A phenylalanine sits on a helix of our target, the thioredoxin-like fold domain of a bacterial protein, with a valine and a tyrosine beside it and charged residues nearby. Our binder is a nanobody of 113 residues, numbered sequentially along the chain rather than by an antibody scheme. Every structure and every effect on binding here is a computed prediction, not a measurement.

The target: MHITFVKKILANGEPCQKCADVEKQLVKSGNMGRISETLIADERDPDSAGMVLAKELEVQRAPFFVVDHENGEEKVYTVYFKFAKEVLGKESSSVDKGKETLNDNPDLDFI

The starting nanobody: QVQLQESGGGLVQAGGSLRLSCAASGNIDSDYELGWYRQAPGKEREFVAAILEGDETLYADSVKGRFTISRDNAKNTVYLQMNSLKPEDTAVYYCASDSLLYWGQGTQVTVSS

Here is the predicted structure of the unmutated complex.
């Protein structure tokens, strides 16, 4: 399973705040290691890898995730809580669960 | 930094209604997406409803047809109208960002039989 995380830089050069928040949550929840690749969709550069991918997939929101399964199935997620529930919850391993539990965080239980 | 504050919880009889509010402040924009989650005693926190860009709405199956989420962008406030309440709706209700990074303090809803 290959997971691409796409973050946006806005036309004014500022990072997308929702993208930054999602990345913080991925780190805080111990799930950043599940991300295979991070691409930047820079609105100032239509040839940036994230902008190219967003155009190909007809995605108009950021951040988004592209999940490629080994059977060739590809799914795009533009809503983080759905990604977390459907992908991060299903793919959690016994090793990852042990590490996440040790962090003692009040929002360790995500949906 | 985003701050979320819930209000409108309370005690209600089964079949009754409540309206929850979540006021958002801090570093937010018009595209910031919020949702409602709940946690009953001894249970895991669960998704209730969310309102997304373009006023698209999502609901847990257990609340569809009974709960309605809406927003007032001028006030940076999201509402949860809860109708036909049941004892199993008893929980602390939390407002949260779609990122699951920011959470309110919660508001208690208690539905008596």
């Amino acid at each position: 399973m290959h997971i691409t995380f796409v973050k946006k830089i806005l036309a004014n050069g500022e990072p997308c705040q929702k993208c930054a928040d999602v990345e913080k949550q991925l780190v805080k929840s111990g799930n950043m290691g599940r991300i295979s690749e991070t691409l930047i969709a820079d609105e100032r550069d239509p040839d940036s890898a994230g902008m190219v991918l967003a155009k190909e997939l007809e995605v108009q929101r950021a951040p988004f995730f592209v999940v490629d399964h080994e059977n060739g199935e590809e799914k795009v997620y533009t809503v983080y809580f759905k990604f977390a529930k459907e992908v991060l919850g299903k793919e959690s391993s016994s090793v990852d669960k042990g590490k996440e539990t040790l962090n003692d965080n009040p929002d360790l239980d995500f949906i | 930094q985003v701050q979320l504050q819930e209000s409108g919880g309370g005690l209600v009889q089964a079949g009754g209604s409540l309206r929850l509010s979540c006021a958002a402040s801090g570093n937010i924009d018009s595209d910031y997406e919020l949702g409602w989650y709940r946690q009953a005693p001894g249970k895991e926190r669960e998704f209730v409803a969310a309102i997304l860009e373009g006023d698209e709405t999502l609901y847990a199956d257990s609340v569809k047809g009974r709960f309605t989420i809406s927003r007032d962008n001028a006030k940076n406030t999201v509402y949860l109208q809860m109708n036909s309440l049941k004892p199993e709706d008893t929980a602390v209700y939390y407002c949260a960002s779609d990122s699951l990074l920011y959470w309110g303090q919660g508001t208690q809803v208690t539905v008596s039989s």

At the outset, the nanobody's framework and CDR2 lie against the target's Val79, Phe81 and Lys82. CDR3 reaches from Tyr80 and Phe81 to the helix carrying Lys18, Asp21 and Gln25, which CDR1 also touches. Each round swaps one or two nanobody residues in the best design so far, which we call the parent.

## Round 1: Position 99

We begin in CDR3 with Ser99 to Arg. The serine rests against the target's Asp21 and Val22.

Predicted binding is sharply reduced, and we keep the parent. The variant has no reliable pose from which to read contacts. Arginine might seem a natural partner for Asp21, but it is probably too long for this spot.

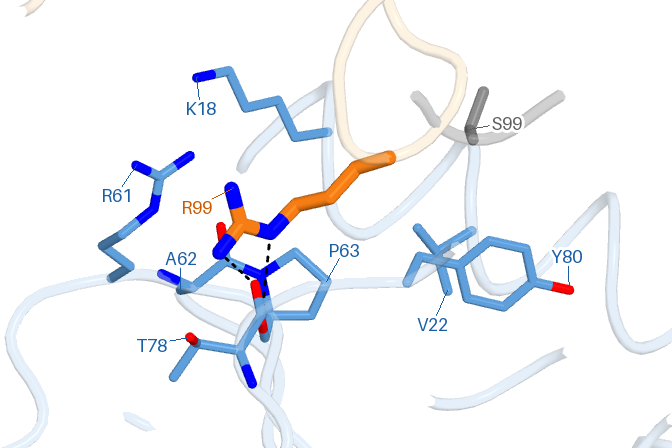
Ser99 to Arg near the target's Lys18, Val22, Arg61 and Tyr80, with the old side chain gray, the new one orange and target residues blue. Throughout, dashed lines are the polar contacts of just the one model drawn; a bond that most other predictions lack is treated as absent in the text.

## Round 2: Position 58

In CDR2, Leu58 leans on the target's Phe81 and Lys82. The swap is Leu58 to Phe.

This is expected to hurt, so the leucine stays. The ring touches Lys82 but not Phe81, and the nanobody's Asp98 loses its contacts with Val79 and Tyr80. In this parent, the larger side chain may sit less well against Phe81.

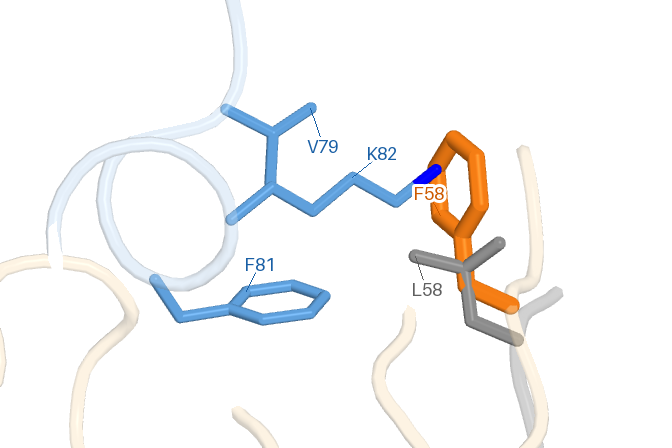
Leu58 to Phe beside the target's Val79, Phe81 and Lys82.

## Round 3: Position 58

Now take Leu58 to Glu, putting a charge where the leucine meets Phe81 and Lys82.

Predicted binding falls, and the swap is dropped. The glutamate forms a salt bridge with Lys82 but leaves Phe81. An exposed ion pair competes with water, and probably does not repay the lost hydrophobic contact.

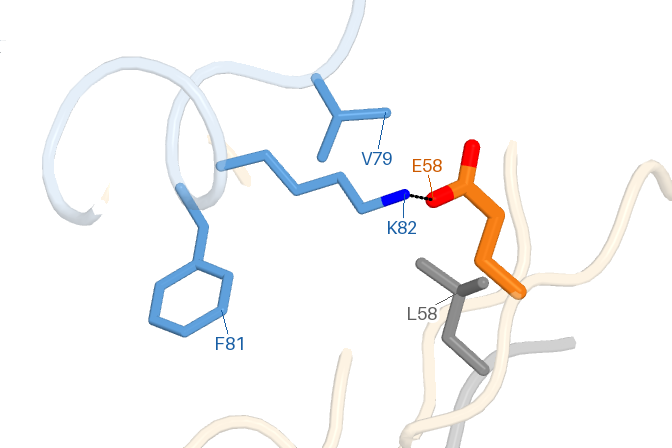
Leu58 to Glu with the target's Val79, Phe81 and Lys82.

## Round 4: Position 33

Glu33, in CDR1, forms salt bridges with the target's Lys18 and Arg61. Glu33 to Gly removes that side chain entirely.

Predicted binding is improved, and this becomes the parent. The glycine makes no lasting contact, and Asp98 loses its contacts with Val79 and Tyr80, so the contacts do not explain the gain. Perhaps Glu33 crowded other acids, since Asp98 also pairs with Lys18 and Glu53 with Arg61.

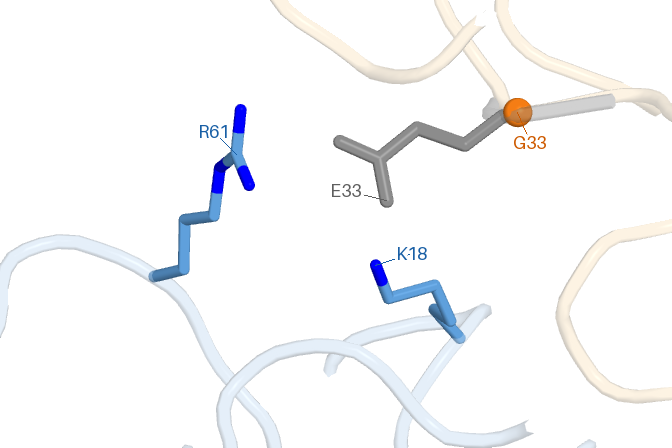
Glu33 to Gly near the target's Lys18 and Arg61.

## Round 5: Position 53

Next is Glu53 to Pro, in CDR2. The glutamate holds the target's Arg61 through a salt bridge and a backbone hydrogen bond.

The swap is expected to hurt and is not kept. Proline merely rests against Arg61, and the pose shifts. The nanobody's Asp31 and Glu56 find Lys18 and Lys82, while Asn27 leaves Gln17 and Ser99 leaves Asp21 and Val22. The polar grip on Arg61 seems to help hold the nanobody in place.

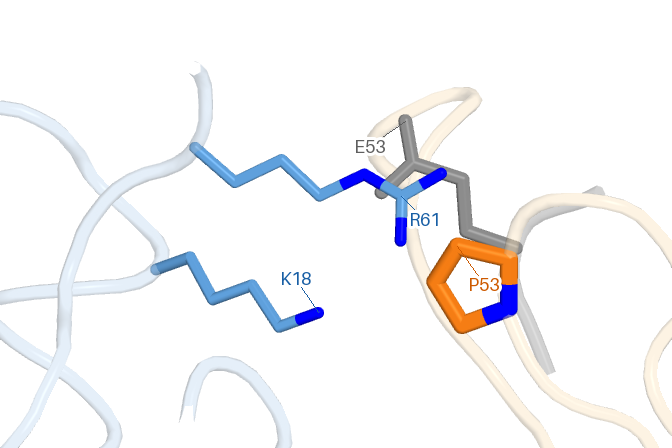
Glu53 to Pro near the target's Lys18 and Arg61, with the old binder laid onto the new pose.

## Round 6: Positions 50 and 100

Two swaps come together: Ala50 to Trp in CDR2 and Leu100 to Met in CDR3. Both old residues touch the target's Phe81, and the leucine also meets Gln25 and Tyr80.

We see a large drop in predicted binding, and neither is kept. Both new residues still reach Phe81, but Met100 misses Gln25, and Asn27 loses its hydrogen bond to Gln17. Tryptophan may overfill an alanine's space, or methionine may fit less snugly. We cannot separate the two.

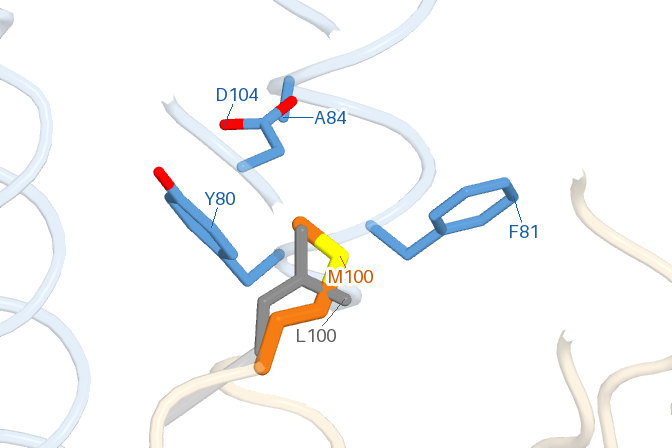
Leu100 to Met among the target's Tyr80, Phe81 and Ala84, with the old binder laid onto the new pose.

## Round 7: Position 99

We return to the serine against the target's Asp21 and Val22, with Ser99 to Phe.

Predicted binding is greatly reduced, and the parent stands. Again no dependable pose emerges. Arginine and phenylalanine differ in chemistry but are both large, which points to limited room.

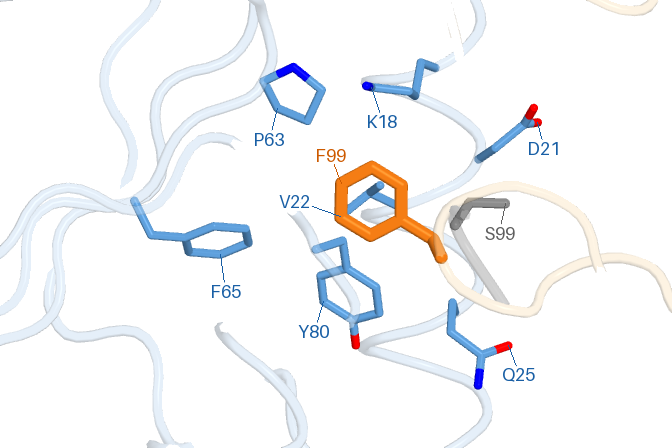
Ser99 to Phe laid onto the earlier design's pose, near the target's Lys18, Asp21, Val22 and Tyr80.

## Round 8: Positions 28 and 101

Here Ile28 to Asn, in CDR1, joins Leu101 to His, in CDR3. The isoleucine only grazes the target's Gln17, while the leucine lies along Asp21, Lys24 and Gln25.

The pair is expected to hurt badly and is set aside. The variant cannot be placed with confidence. Both swaps make a hydrophobic position more polar, which could disturb a loop or its packing, and either might be responsible.

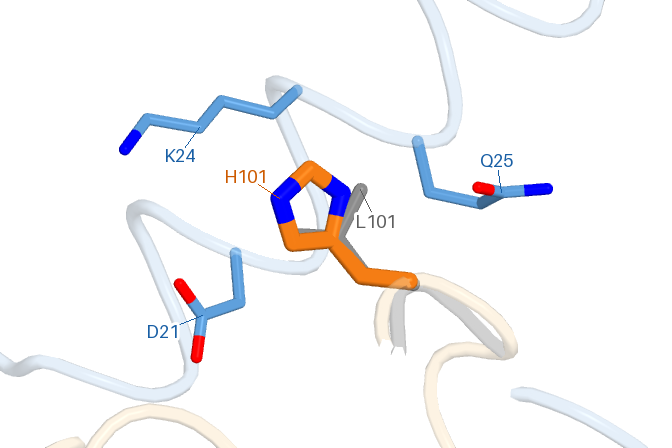
Leu101 to His laid onto the earlier design's pose, beside the target's Asp21, Lys24 and Gln25.

## Round 9: Positions 58 and 101

This round combines Leu58 to Phe with Leu101 to Tyr. Leu58 contacts the target's Phe81 and Lys82, and Leu101 contacts Asp21, Lys24 and Gln25.

Together they are expected to help, and both pass into the parent. Phe58 now touches Phe81 as well as Lys82. Tyr101 gives up Asp21 but keeps Lys24 and Gln25 and reaches Lys28, its ring plausibly suiting the lysines' long carbon chains. Phe58 alone lowered predicted binding in round 2, but Glu33 was still present then, so we cannot assign the credit to either swap.

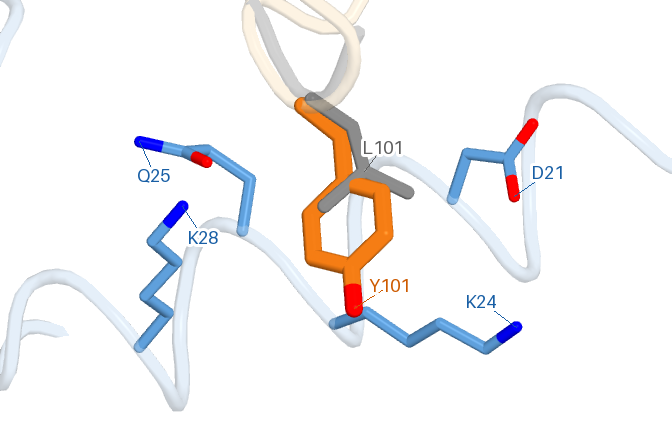
Leu101 to Tyr along the target's Asp21, Lys24, Gln25 and Lys28.

## Round 10: Positions 28 and 99

Consider two conservative swaps, Ile28 to Leu and Ser99 to Thr. Ile28 brushes the target's Gln17, and Ser99 sits against Asp21 and Val22.

Predicted binding is reduced, so the parent is unchanged. Leu28 has no stable contact, and Thr99 keeps Val22 but trades Asp21 for Lys18. In CDR1, Asp31 and Tyr32 gain hydrogen bonds while Asp29 loses its bond to Gln17. Even one extra methyl may crowd position 99, though Leu28 could equally be the cause.

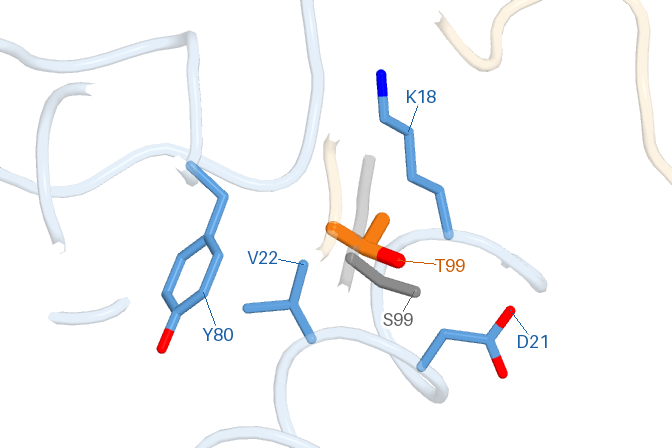
Ser99 to Thr among the target's Lys18, Asp21, Val22 and Tyr80.

## Round 11: Positions 101 and 102

In CDR3 we have Tyr101 to Trp and Tyr102 to Asn. The first tyrosine covers the target's Lys24, Gln25 and Lys28. The second lies against Asp21 and hydrogen-bonds to it.

Predicted binding drops steeply, and both tyrosines stay. There is no trustworthy pose. Tryptophan may be too broad, or asparagine too short to reach Asp21.

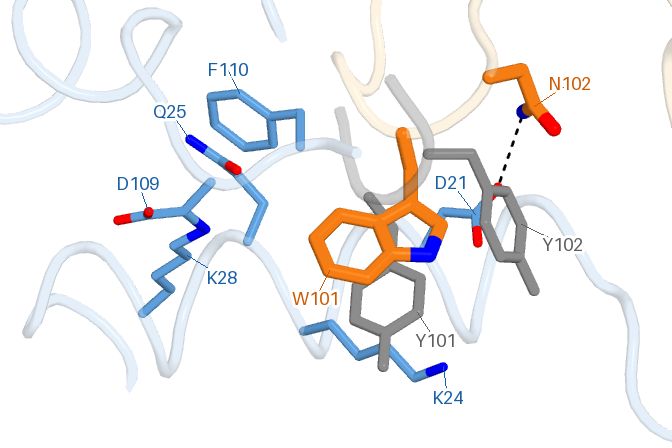
Tyr101 to Trp and Tyr102 to Asn near the target's Asp21, Lys24, Gln25 and Lys28.

## Round 12: Position 28

Ile28 to Ser changes, on its own, the CDR1 residue that just skims the target's Gln17.

This is expected to hurt, and we retain the isoleucine. Serine makes no persistent contact. Asn27 and Asp29 lose their backbone hydrogen bonds to Gln17, and Tyr102 loses its bond to Asp21. Ile28 probably supports the loop's shape, letting its neighbours reach the target.

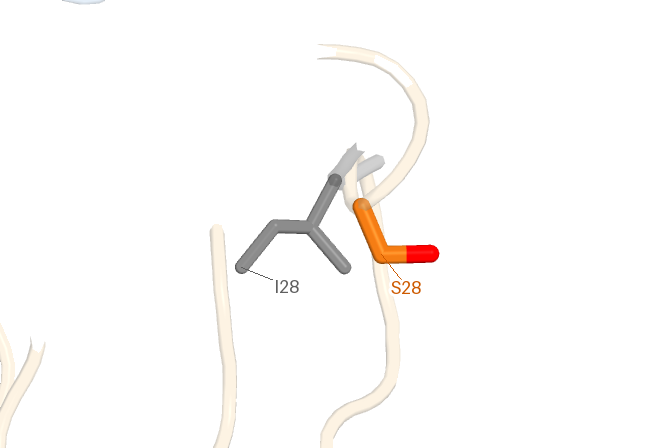
Ile28 to Ser, with the old binder laid onto the new pose and no target residue close enough to draw.

## Round 13: Positions 58 and 98

Phe58 to Ile comes with Asp98 to Val. The CDR2 ring rests on the target's Phe81 and Lys82, and the CDR3 aspartate forms a salt bridge with Lys18.

The result is a large reduction in predicted binding, and the pair is discarded. No convincing pose is found. Valine cannot answer the charge of Lys18, a plausible cause, but the loss of the ring may also contribute.

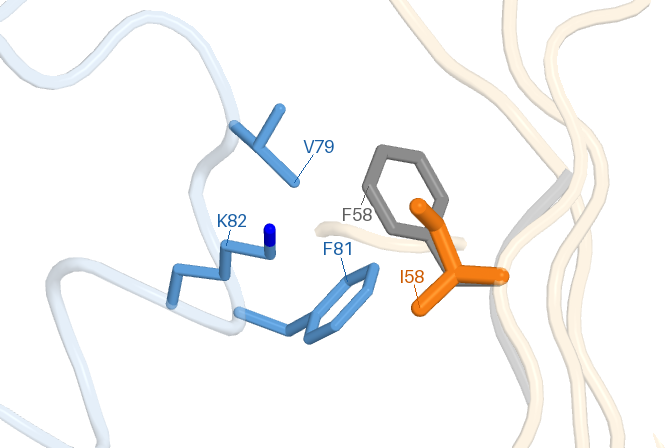
Phe58 to Ile laid onto the earlier design's pose, by the target's Val79, Phe81 and Lys82.

## Round 14: Position 52

Leu52 to Ala shortens the CDR2 side chain that sits against the target's Val79.

Predicted binding is much reduced, so Leu52 remains. Alanine hardly reaches Val79. Phe58 picks up a contact there, but Asn27 and Asp29 both let go of Gln17. The leucine likely fills a hydrophobic gap and steadies the wider interface.

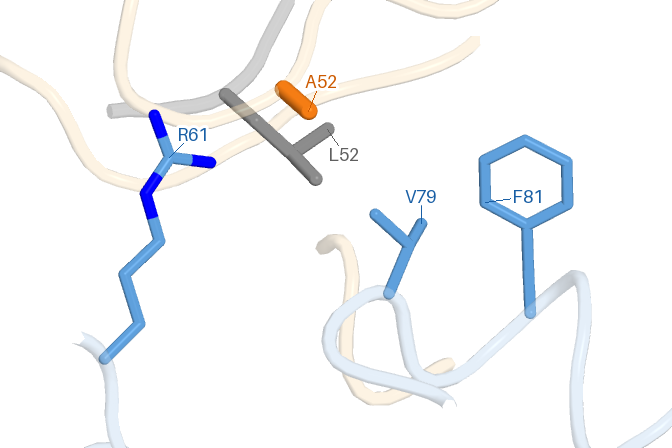
Leu52 to Ala near the target's Arg61, Val79 and Phe81.

## Round 15: Position 102

With Tyr102 to Lys, a positive charge replaces the ring that touches and hydrogen-bonds to the target's Asp21.

The swap is expected to hurt severely and is left behind. Lysine forms no steady contact, even with Asp21. The pose shifts: Tyr101 now touches Asp21, while Asp29 loses Gln17 and Tyr32 loses Lys18. A rigid ring presenting a hydroxyl apparently serves better than a flexible opposite charge.

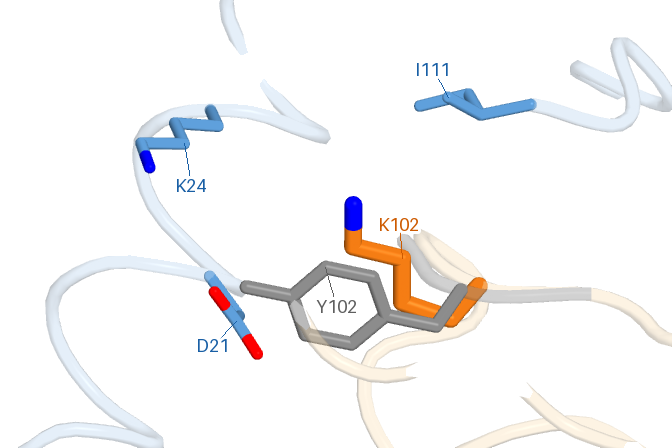
Tyr102 to Lys near the target's Asp21, Lys24 and Ile111.

## Round 16: Positions 28 and 100

Ile28 to Leu appears again, now with Leu100 to His. Ile28 is at the fringe of the target's Gln17, and Leu100 nestles against Gln25, Tyr80 and Phe81.

Predicted binding suffers heavily, and we keep neither. Both new residues retain the old partners, and Tyr101 adds Asp21, so the contacts offer little explanation. A polar histidine may be poorly suited to the aromatic patch, but its effect is not isolated.

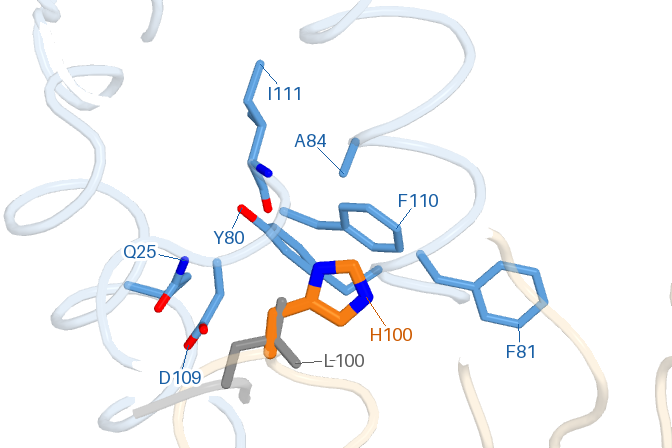
Leu100 to His among the target's Gln25, Tyr80, Phe81 and Phe110.

## Round 17: Position 32

Tyr32 to Phe removes a single hydroxyl from CDR1. The tyrosine lies on the target's Gln17 and Lys18 and hydrogen-bonds to Asp21.

Predicted binding is reduced, and the tyrosine is retained. Phe32 holds no steady contact. The bonds from Asn27 and Asp29 to Gln17 disappear, as does that from Tyr102 to Asp21. The hydroxyl seems to anchor a network extending beyond its own residue.

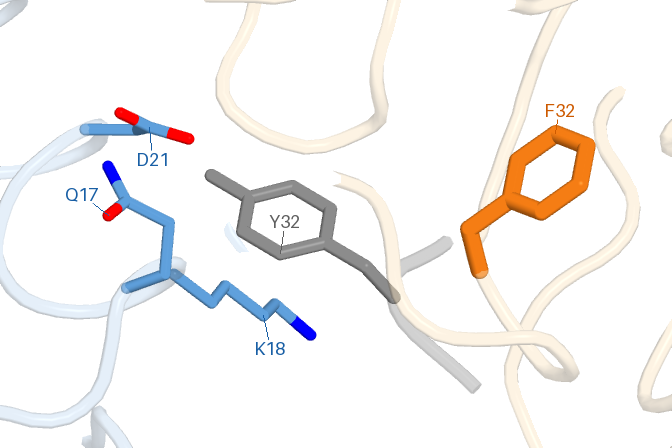
Tyr32 to Phe beside the target's Gln17, Lys18 and Asp21.

## Round 18: Position 100

Leu100 to Ile keeps the size but moves the branch of the CDR3 side chain touching the target's Gln25, Tyr80 and Phe81.

This is expected to hurt a great deal, and the leucine stays. Isoleucine keeps Gln25 and Tyr80 but trades Phe81 for Ile111. Shape appears to matter here as well as hydrophobicity, which would also fit the rounds involving methionine and histidine.

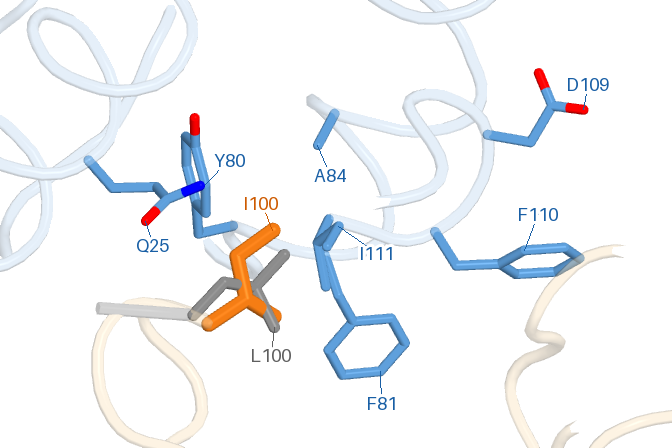
Leu100 to Ile among the target's Gln25, Tyr80, Phe81 and Ile111.

## What this target wants

The best design overall comes from round 9 and carries Glu33 to Gly, Leu58 to Phe and Leu101 to Tyr. Its predicted binding is greatly improved over the start, and its interface is modelled with confidence.

Its sequence: QVQLQESGGGLVQAGGSLRLSCAASGNIDSDYGLGWYRQAPGKEREFVAAILEGDETFYADSVKGRFTISRDNAKNTVYLQMNSLKPEDTAVYYCASDSLYYWGQGTQVTVSS

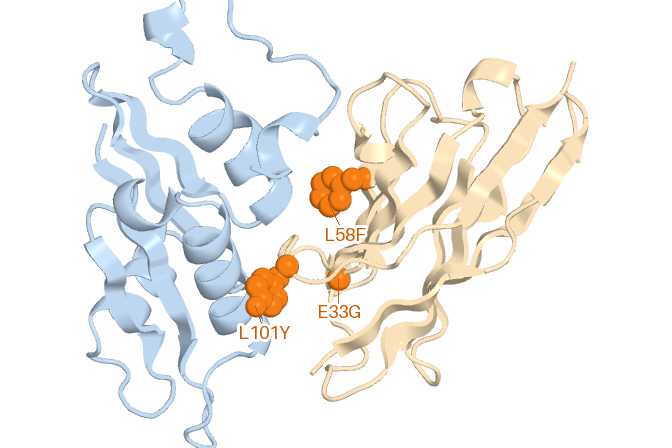
The whole final complex, with the target pale blue, the binder pale orange and side chains that differ from the start as orange spheres.

The predictions favor well-fitted hydrophobic side chains around the target's Val79, Tyr80 and Phe81. That means leucine at nanobody positions 52 and 100, with Phe47, Ala50 and Phe58 gathered on Phe81. Phe58 is supported only alongside Gly33 and Tyr101.

Along the helix from Gln17 to Lys28, they favor tyrosines: Tyr32 and Tyr102 hydrogen-bonded to the target's Asp21, and Tyr101 lying over Lys24, Gln25 and Lys28. Position 99 does best as a small serine, and Ile28 seems to support CDR1. The target's Lys18 and Arg61 are met by the nanobody's Glu53, Glu56 and Asp98, with glycine preferred to a further acid at 33.

The predictions argue against bulk at 99, shortening 52, reshaping 100 and removing the hydroxyl at 32. They also argue against trading a fitted side chain at 58 or 102 for a charge simply because the opposite charge lies nearby.